# Side-chain swaps in a nanobody against a Sphingomonadales glutathione S-transferase family protein

A surface that mixes greasy and charged side chains poses a double problem: a binder must cover the nonpolar patches without stranding the charges between them. The site considered here, on a glutathione S-transferase family protein from Sphingomonadales, was such a surface, and the binder was a 113-residue nanobody. Structures and outcomes alike were computed, with each effect coming from a comparison of predicted interfaces rather than from a measurement.

Target sequence: MKLYNSIGPSPRIVRMAAAEKGIALDLVEIDIMGGECRRDPYMAEVNPLGALPALETDAGQIITEVLAIGEYFEELVPSPPLIGTTPEKRAEARMWARRIDLGFATPLTLGFRAAEGRPMFEPRLIVAPEEAAPSLKAMAFWTLDFLNRQCAARDYVAGATPTMGDILLLAFVDFAKAVGMDPIGERAWLAAWHARMSARPSAAA

Starting nanobody: QVQLQESGGGLVQPGGSLRLSCAASGTDANSPALGWYRQAPGKERELVASILGDTITRYAESVEGRFTISRDNVKNTLYLQMNSLKPEDTAMYYCRDYVSDSWGQGTQVTVSS

Residues are numbered sequentially along each chain, not by an antibody scheme. In the starting design, CDR2 residues L52 and I56 lay against target I7, F175, A178 and V179, while R58 formed a salt bridge with target E29. Framework residues Y37 and L47 met target D31, and CDR3 residues Y98 and V99 covered target M33, G34, P119 and M120. Every swap was made in the nanobody, and each trial was compared with the best design up to that point, called the baseline.

## Trial 1: G53R+Y98R

The predicted effect of G53R+Y98R was strongly negative. G53 in CDR2 had only grazed target A178, while the Y98 ring in CDR3 had rested on target M33, G34 and M120. The variant could not be placed reliably, so its contacts were unknown. Both swaps brought a long, charged side chain to a nonpolar neighbourhood, and either could have been responsible. The starting design remained the baseline.

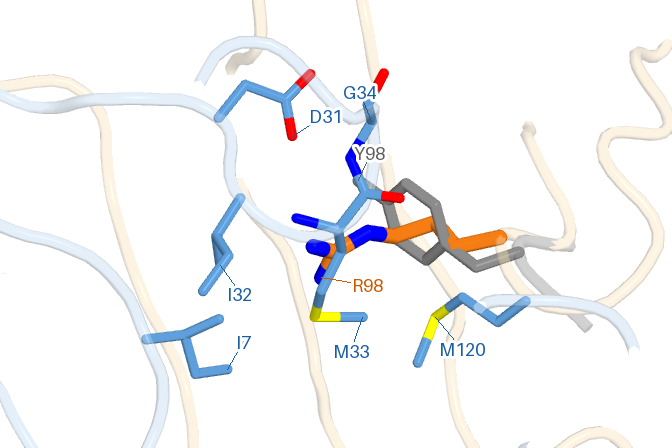
Y98R laid onto the earlier design's pose near target M33, G34 and M120, with the old side chain gray, the new one orange and target residues blue. In every panel, a dashed line is a polar contact in that particular model; the text follows the consensus of the predictions, so the two can differ.

## Trial 2: I56F+Y59W

With I56F+Y59W, both in CDR2, the nanobody was much more likely to bind, by the model. I56 had touched target I7 and A178. F56 kept these and added G8, P9, D174 and F175, its broad ring bridging a target loop and the neighbouring helices. Position 59 merely brushed target E29 as either tyrosine or tryptophan.

Elsewhere, nanobody T55 gained target D174, while Y98 lost target G34 and V99 lost target P119. The contacts pointed toward F56, although this trial could not separate the two swaps. Both were carried forward.

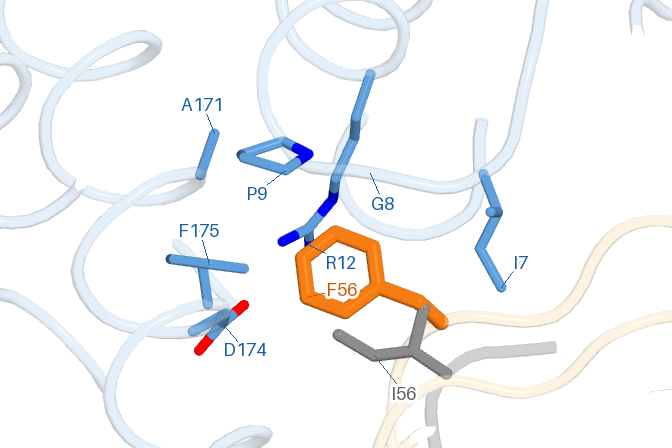
I56F with target I7, G8, P9, R12, A171, D174 and F175.

## Trial 3: V99F

V99F in CDR3 was predicted to make little difference. The baseline valine lay against target M120, whereas the phenylalanine reached F112 and E116 instead. Nanobody A33 also lost its contact with target M120. The larger side chain seemed to trade one patch for another of similar value, and valine was retained.

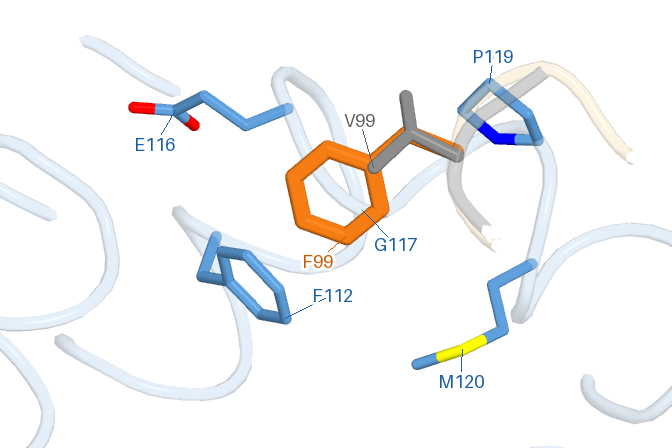
V99F with target F112, E116, G117, P119 and M120.

## Trial 4: Y98I

Y98I was expected to hurt badly. In the baseline, this CDR3 tyrosine leaned on target M33, and with isoleucine no dependable arrangement of the complex emerged. Isoleucine is nonpolar too, so greasiness alone was evidently insufficient. The flat ring, which suits a methionine partner, or its longer reach may have mattered. Y98 stayed.

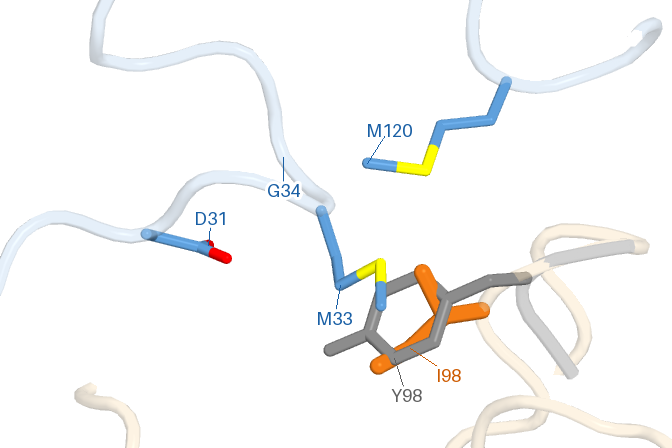
Y98I with target D31, M33, G34 and M120.

## Trial 5: T55I

For T55I in CDR2, the predicted effect was positive. Threonine had contacted only target D174, while isoleucine extended along the same helix to K177 and A178. Both residues are branched near the backbone, but isoleucine replaces the hydroxyl with more hydrocarbon. That probably suited the methyl group of A178 and the aliphatic stem of K177. The swap joined F56 and W59 in the baseline.

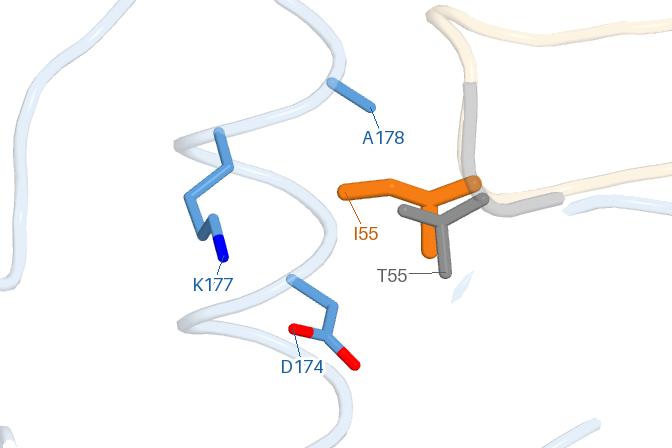
T55I with target D174, K177 and A178.

## Trial 6: G53K

G53K left the nanobody far less likely to bind, by the model. The CDR2 glycine had sat at the edge of target A178, and the lysine variant gave no trustworthy pose. Because this swap was made alone, it showed that a change at position 53 could be enough to disrupt the predicted complex. Crowding, an unwelcome charge and the loss of glycine's backbone freedom were all possible causes. It was discarded.

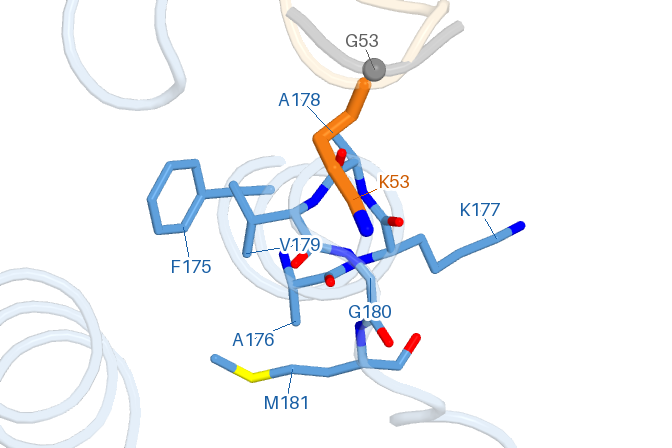
G53K laid onto the earlier design's pose, beside target F175 through M181.

## Trial 7: F56Y

The predicted effect of F56Y was neutral. In this baseline, F56 contacted target I7, G8, P9, R12, D174, F175 and A178. Tyrosine kept all but A178 and formed hydrogen bonds to target R12 and the backbone of A171, while nanobody L52 picked up target A178 and V179.

New hydrogen bonds need not bring a net gain, since polar groups must give up water to form them. The ring shared by both residues appeared to matter more than the hydroxyl, and F56 was kept.

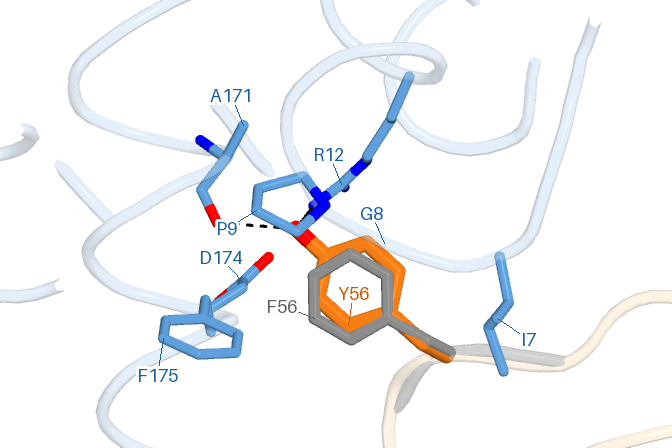
F56Y with target I7, G8, P9, R12, A171, D174 and F175.

## Trial 8: P32F+I55G

P32F+I55G had a large negative predicted effect. P32 in CDR1 had made only glancing contact with target A178 and V179, whereas I55 had covered target D174, K177 and A178. The variant's position on the target was too uncertain to interpret. Glycine removed a side chain already predicted to be useful, but phenylalanine also added bulk to CDR1, so the loss could not be assigned to either. Neither swap was adopted.

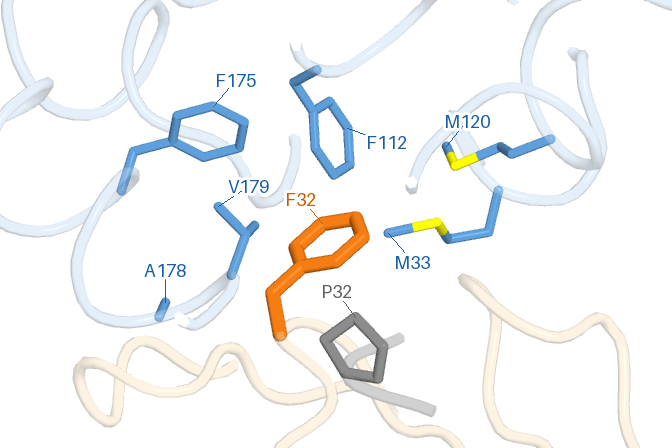
P32F with target M33, F112, M120, F175, A178 and V179.

## Trial 9: L34Y

L34Y in CDR1 was expected neither to help nor to hurt. Leucine had scarcely reached target M33, and tyrosine made no consistent target contact, suggesting that this position contributed little directly. Nanobody I55 lost target K177 and A178, and Y98 lost target M120, yet these shifts did not register in the outcome. The baseline was unchanged.

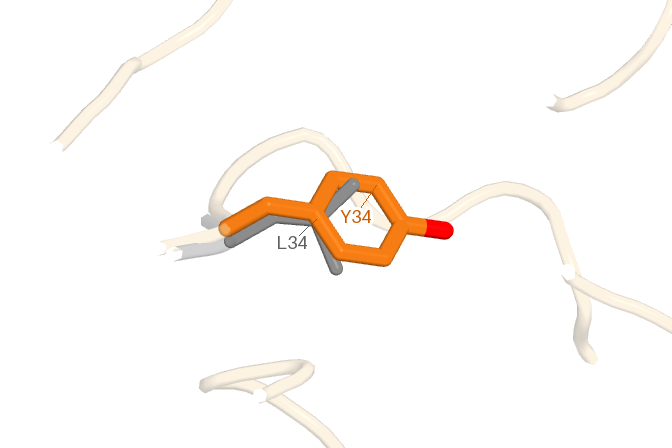
L34Y, with no target residue close enough to be drawn.

## Trial 10: I55R+R96K

The pair I55R+R96K was expected to hurt severely. R55 formed a salt bridge with target D174, but it also placed a positive charge near target K177 and gave up the isoleucine's nonpolar contacts. Next door, nanobody F56 lost target G8, P9 and F175. In CDR3, R96 had just skimmed target G34, and K96 had no stable partner.

Charge repulsion and a displaced F56 ring may have outweighed the salt bridge, although a contribution from R96K could not be excluded. Both swaps were dropped.

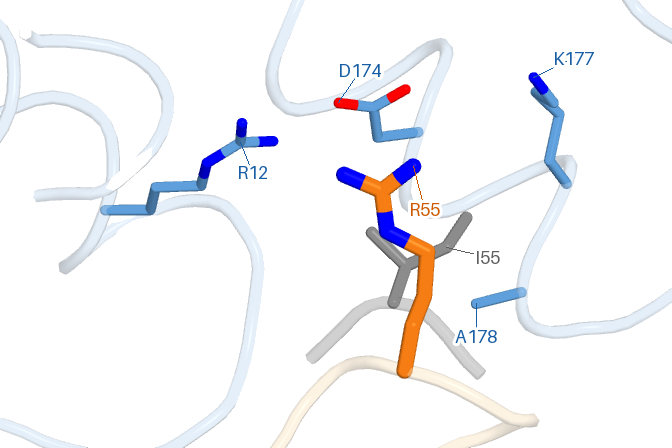
I55R with target R12, D174, K177 and A178.

## Trial 11: P32T

By the model, P32T made binding less likely. Proline had lightly touched target A178 and V179, and threonine kept only the faint contact with A178. Nanobody V99 also lost target M120. These small changes explained the result only partly. Threonine may have given up proline's rigidity without being large enough to earn new contacts, and it was not kept.

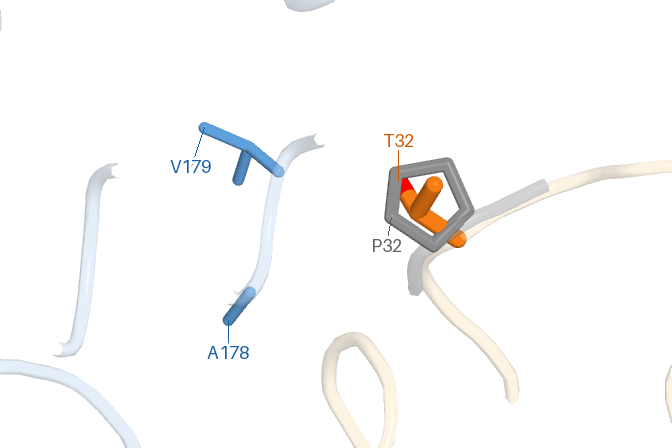
P32T with target A178 and V179.

## Trial 12: V99M

V99M left the prediction essentially where it was. Methionine preserved the valine's contact with target M120 and added F112, but nanobody A33 lost target M120 and I55 lost target A178. As with phenylalanine, a longer nonpolar side chain at this CDR3 position rearranged contacts without a net benefit. V99 remained.

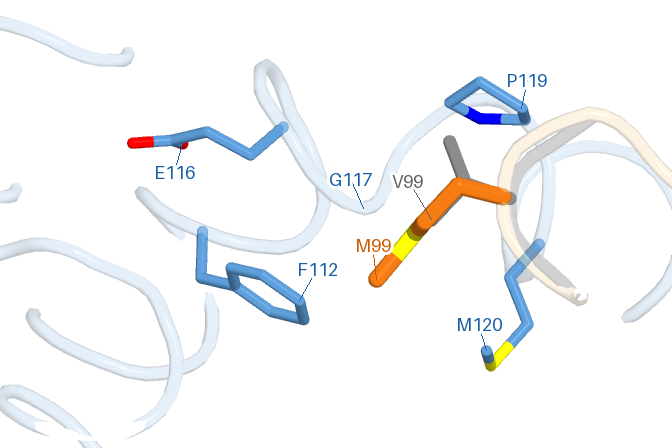
V99M with target F112, E116, G117, P119 and M120.

## Trial 13: F56I

The predicted effect of F56I, which restored the starting residue, was strongly negative. Isoleucine held on to target I7, D174 and A178 but lost G8, P9, R12 and F175. Neighbouring I55 also lost target D174 and K177. Nanobody L52 gained target V179 and V99 moved from target M120 to P119, which did not compensate.

With W59 still present, this trial isolated position 56 and supported the ring as a major source of the gain in trial 2. F56 stayed in the baseline.

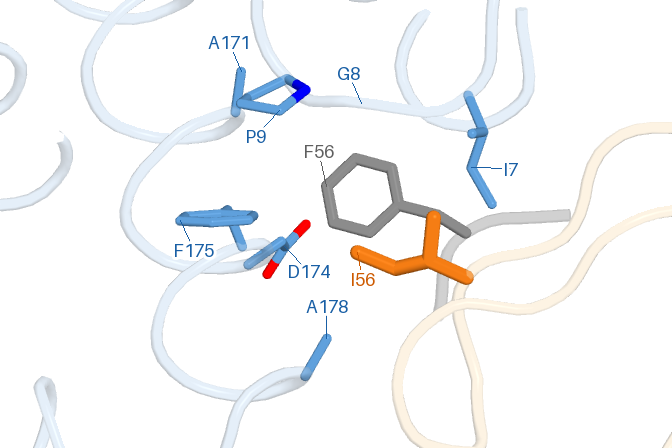
F56I with target I7, G8, P9, A171, D174, F175 and A178.

## Trial 14: P32Y

P32Y in CDR1 was expected to help. Where proline had only skirted target A178 and V179, tyrosine lay against F112, E116 and V179 and formed a hydrogen bond to the E116 backbone. Nanobody A33 and V99 both lost target M120.

Tyrosine apparently had the reach that threonine lacked, with a ring for the nonpolar surface and a polar tip for the backbone beyond. Phenylalanine had been tried only together with I55G, so the hydroxyl's own value remained unknown. Y32 entered the baseline.

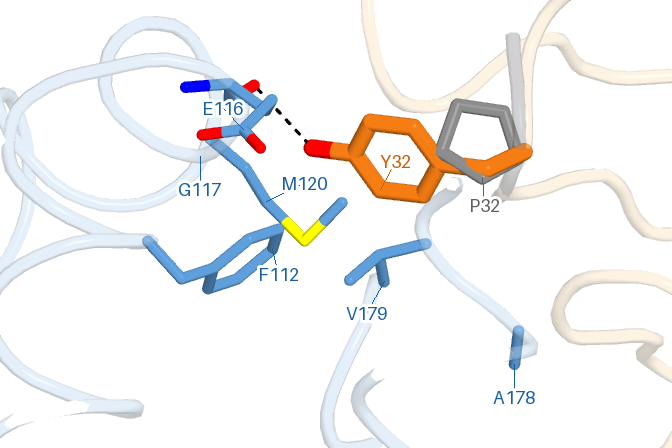
P32Y with target F112, E116, G117, M120, A178 and V179.

## Trial 15: R58K

Although it conserved the charge, R58K made the nanobody much less likely to bind, by the model. This CDR2 arginine had contacted target S6 and I7 and paired with E29, despite the like charge of nearby target R15. Lysine kept I7, the salt bridge and the proximity to R15, and it lay against E29, but it lost S6.

So modest a change did not readily account for the size of the effect. Arginine's flat guanidinium group may have offered packing and hydrogen-bond geometry that lysine could not match. R58 was retained.

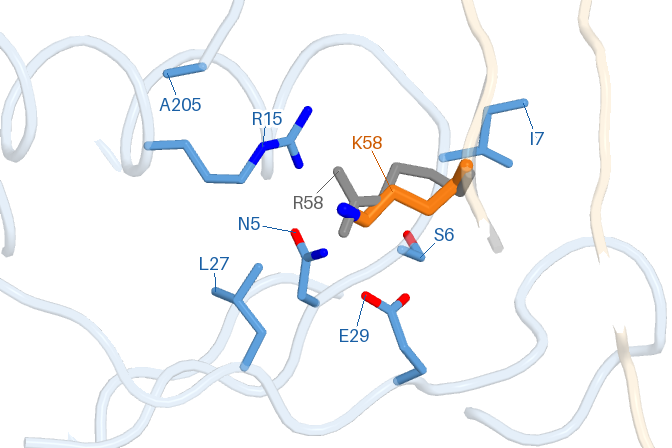
R58K with target N5, S6, I7, R15, L27, E29 and A205.

## Trial 16: R58G

R58G also carried a large negative predicted effect. Glycine lost the salt bridge and the contacts with target S6 and I7, leaving only a marginal approach to E29. Nanobody A33 lost target M33, and I55 lost target K177 and A178. Any relief from repulsion by target R15 was apparently small beside these losses. Together with the lysine result, this suggested a need for arginine's shape as well as its charge, and the baseline stood.

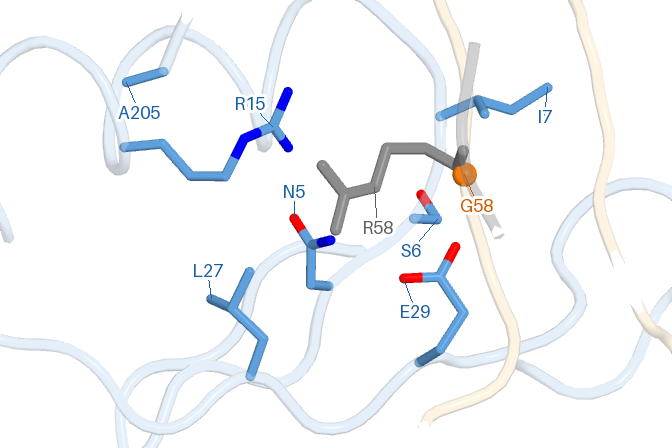
R58G with target N5, S6, I7, R15, L27, E29 and A205.

## Trial 17: G53T

G53T was expected to hurt substantially. Threonine made fuller contact with target A178 than glycine had, and nanobody Y98 gained target G34. However, Y32 lost target V179, and I55 lost target D174 and K177.

Since a small, neutral side chain fared poorly as well, charge alone could not explain the results at position 53. Glycine probably allowed a close approach or a CDR2 backbone shape on which other contacts depended. The swap was rejected.

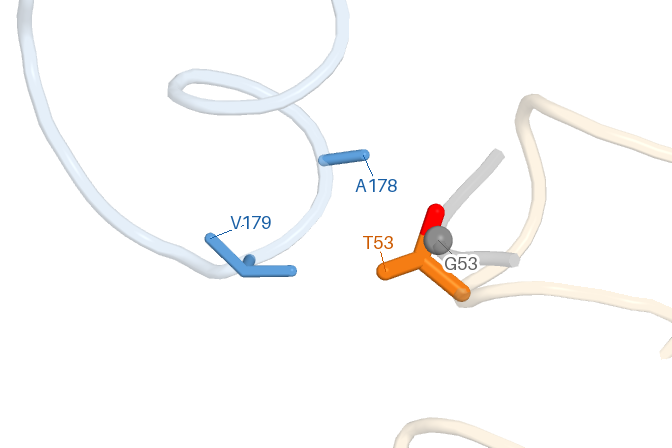
G53T with target A178 and V179.

## The final design

The best design overall was the one from trial 14, carrying P32Y+T55I+I56F+Y59W. By the model, it was far more likely to bind than the starting nanobody, and its interface was predicted with confidence.

Final nanobody: QVQLQESGGGLVQPGGSLRLSCAASGTDANSYALGWYRQAPGKERELVASILGDIFTRWAESVEGRFTISRDNVKNTLYLQMNSLKPEDTAMYYCRDYVSDSWGQGTQVTVSS

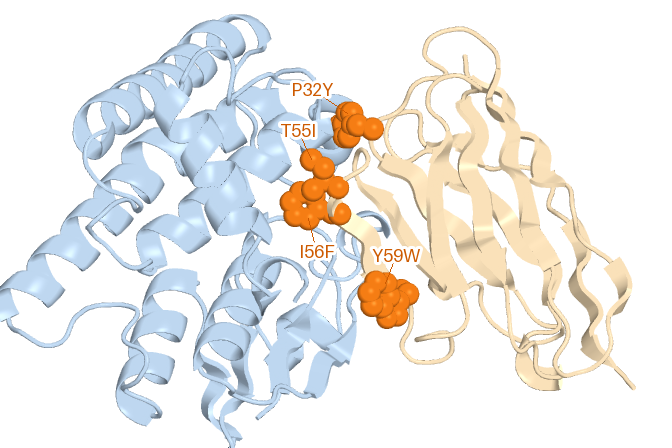
The whole final complex, with the target pale blue, the nanobody pale orange and the side chains that differ from the start shown as orange spheres.

## What this target wants from a binder

The predictions favored an interface centred on CDR2. Position 56 needed an aromatic ring, phenylalanine or tyrosine, spanning target I7, G8, P9, R12, D174 and F175. Isoleucine suited position 55, along target D174, K177 and A178. Position 58 called for arginine against target S6, I7 and E29, and position 53 for glycine.

On the flanks, the predictions favored tyrosine at position 32, reaching target F112, E116 and V179, and tyrosine at position 98, against target M33. Position 99 accepted valine, methionine or phenylalanine about equally. Nanobody A33, Y37, L47 and L52 also made contacts but were never varied, and W59 was never tested alone.

The swaps to avoid, by the model, were added side chains at position 53, isoleucine in place of the rings at 56 and 98, lysine or glycine at 58, and threonine at 32. Arginine at 55 or 98 and glycine at 55 were suspect, though seen only in paired swaps. Overall, the predictions favored broader nonpolar contact that left neighbouring residues in place, while an added hydrogen bond or salt bridge did not guarantee a gain.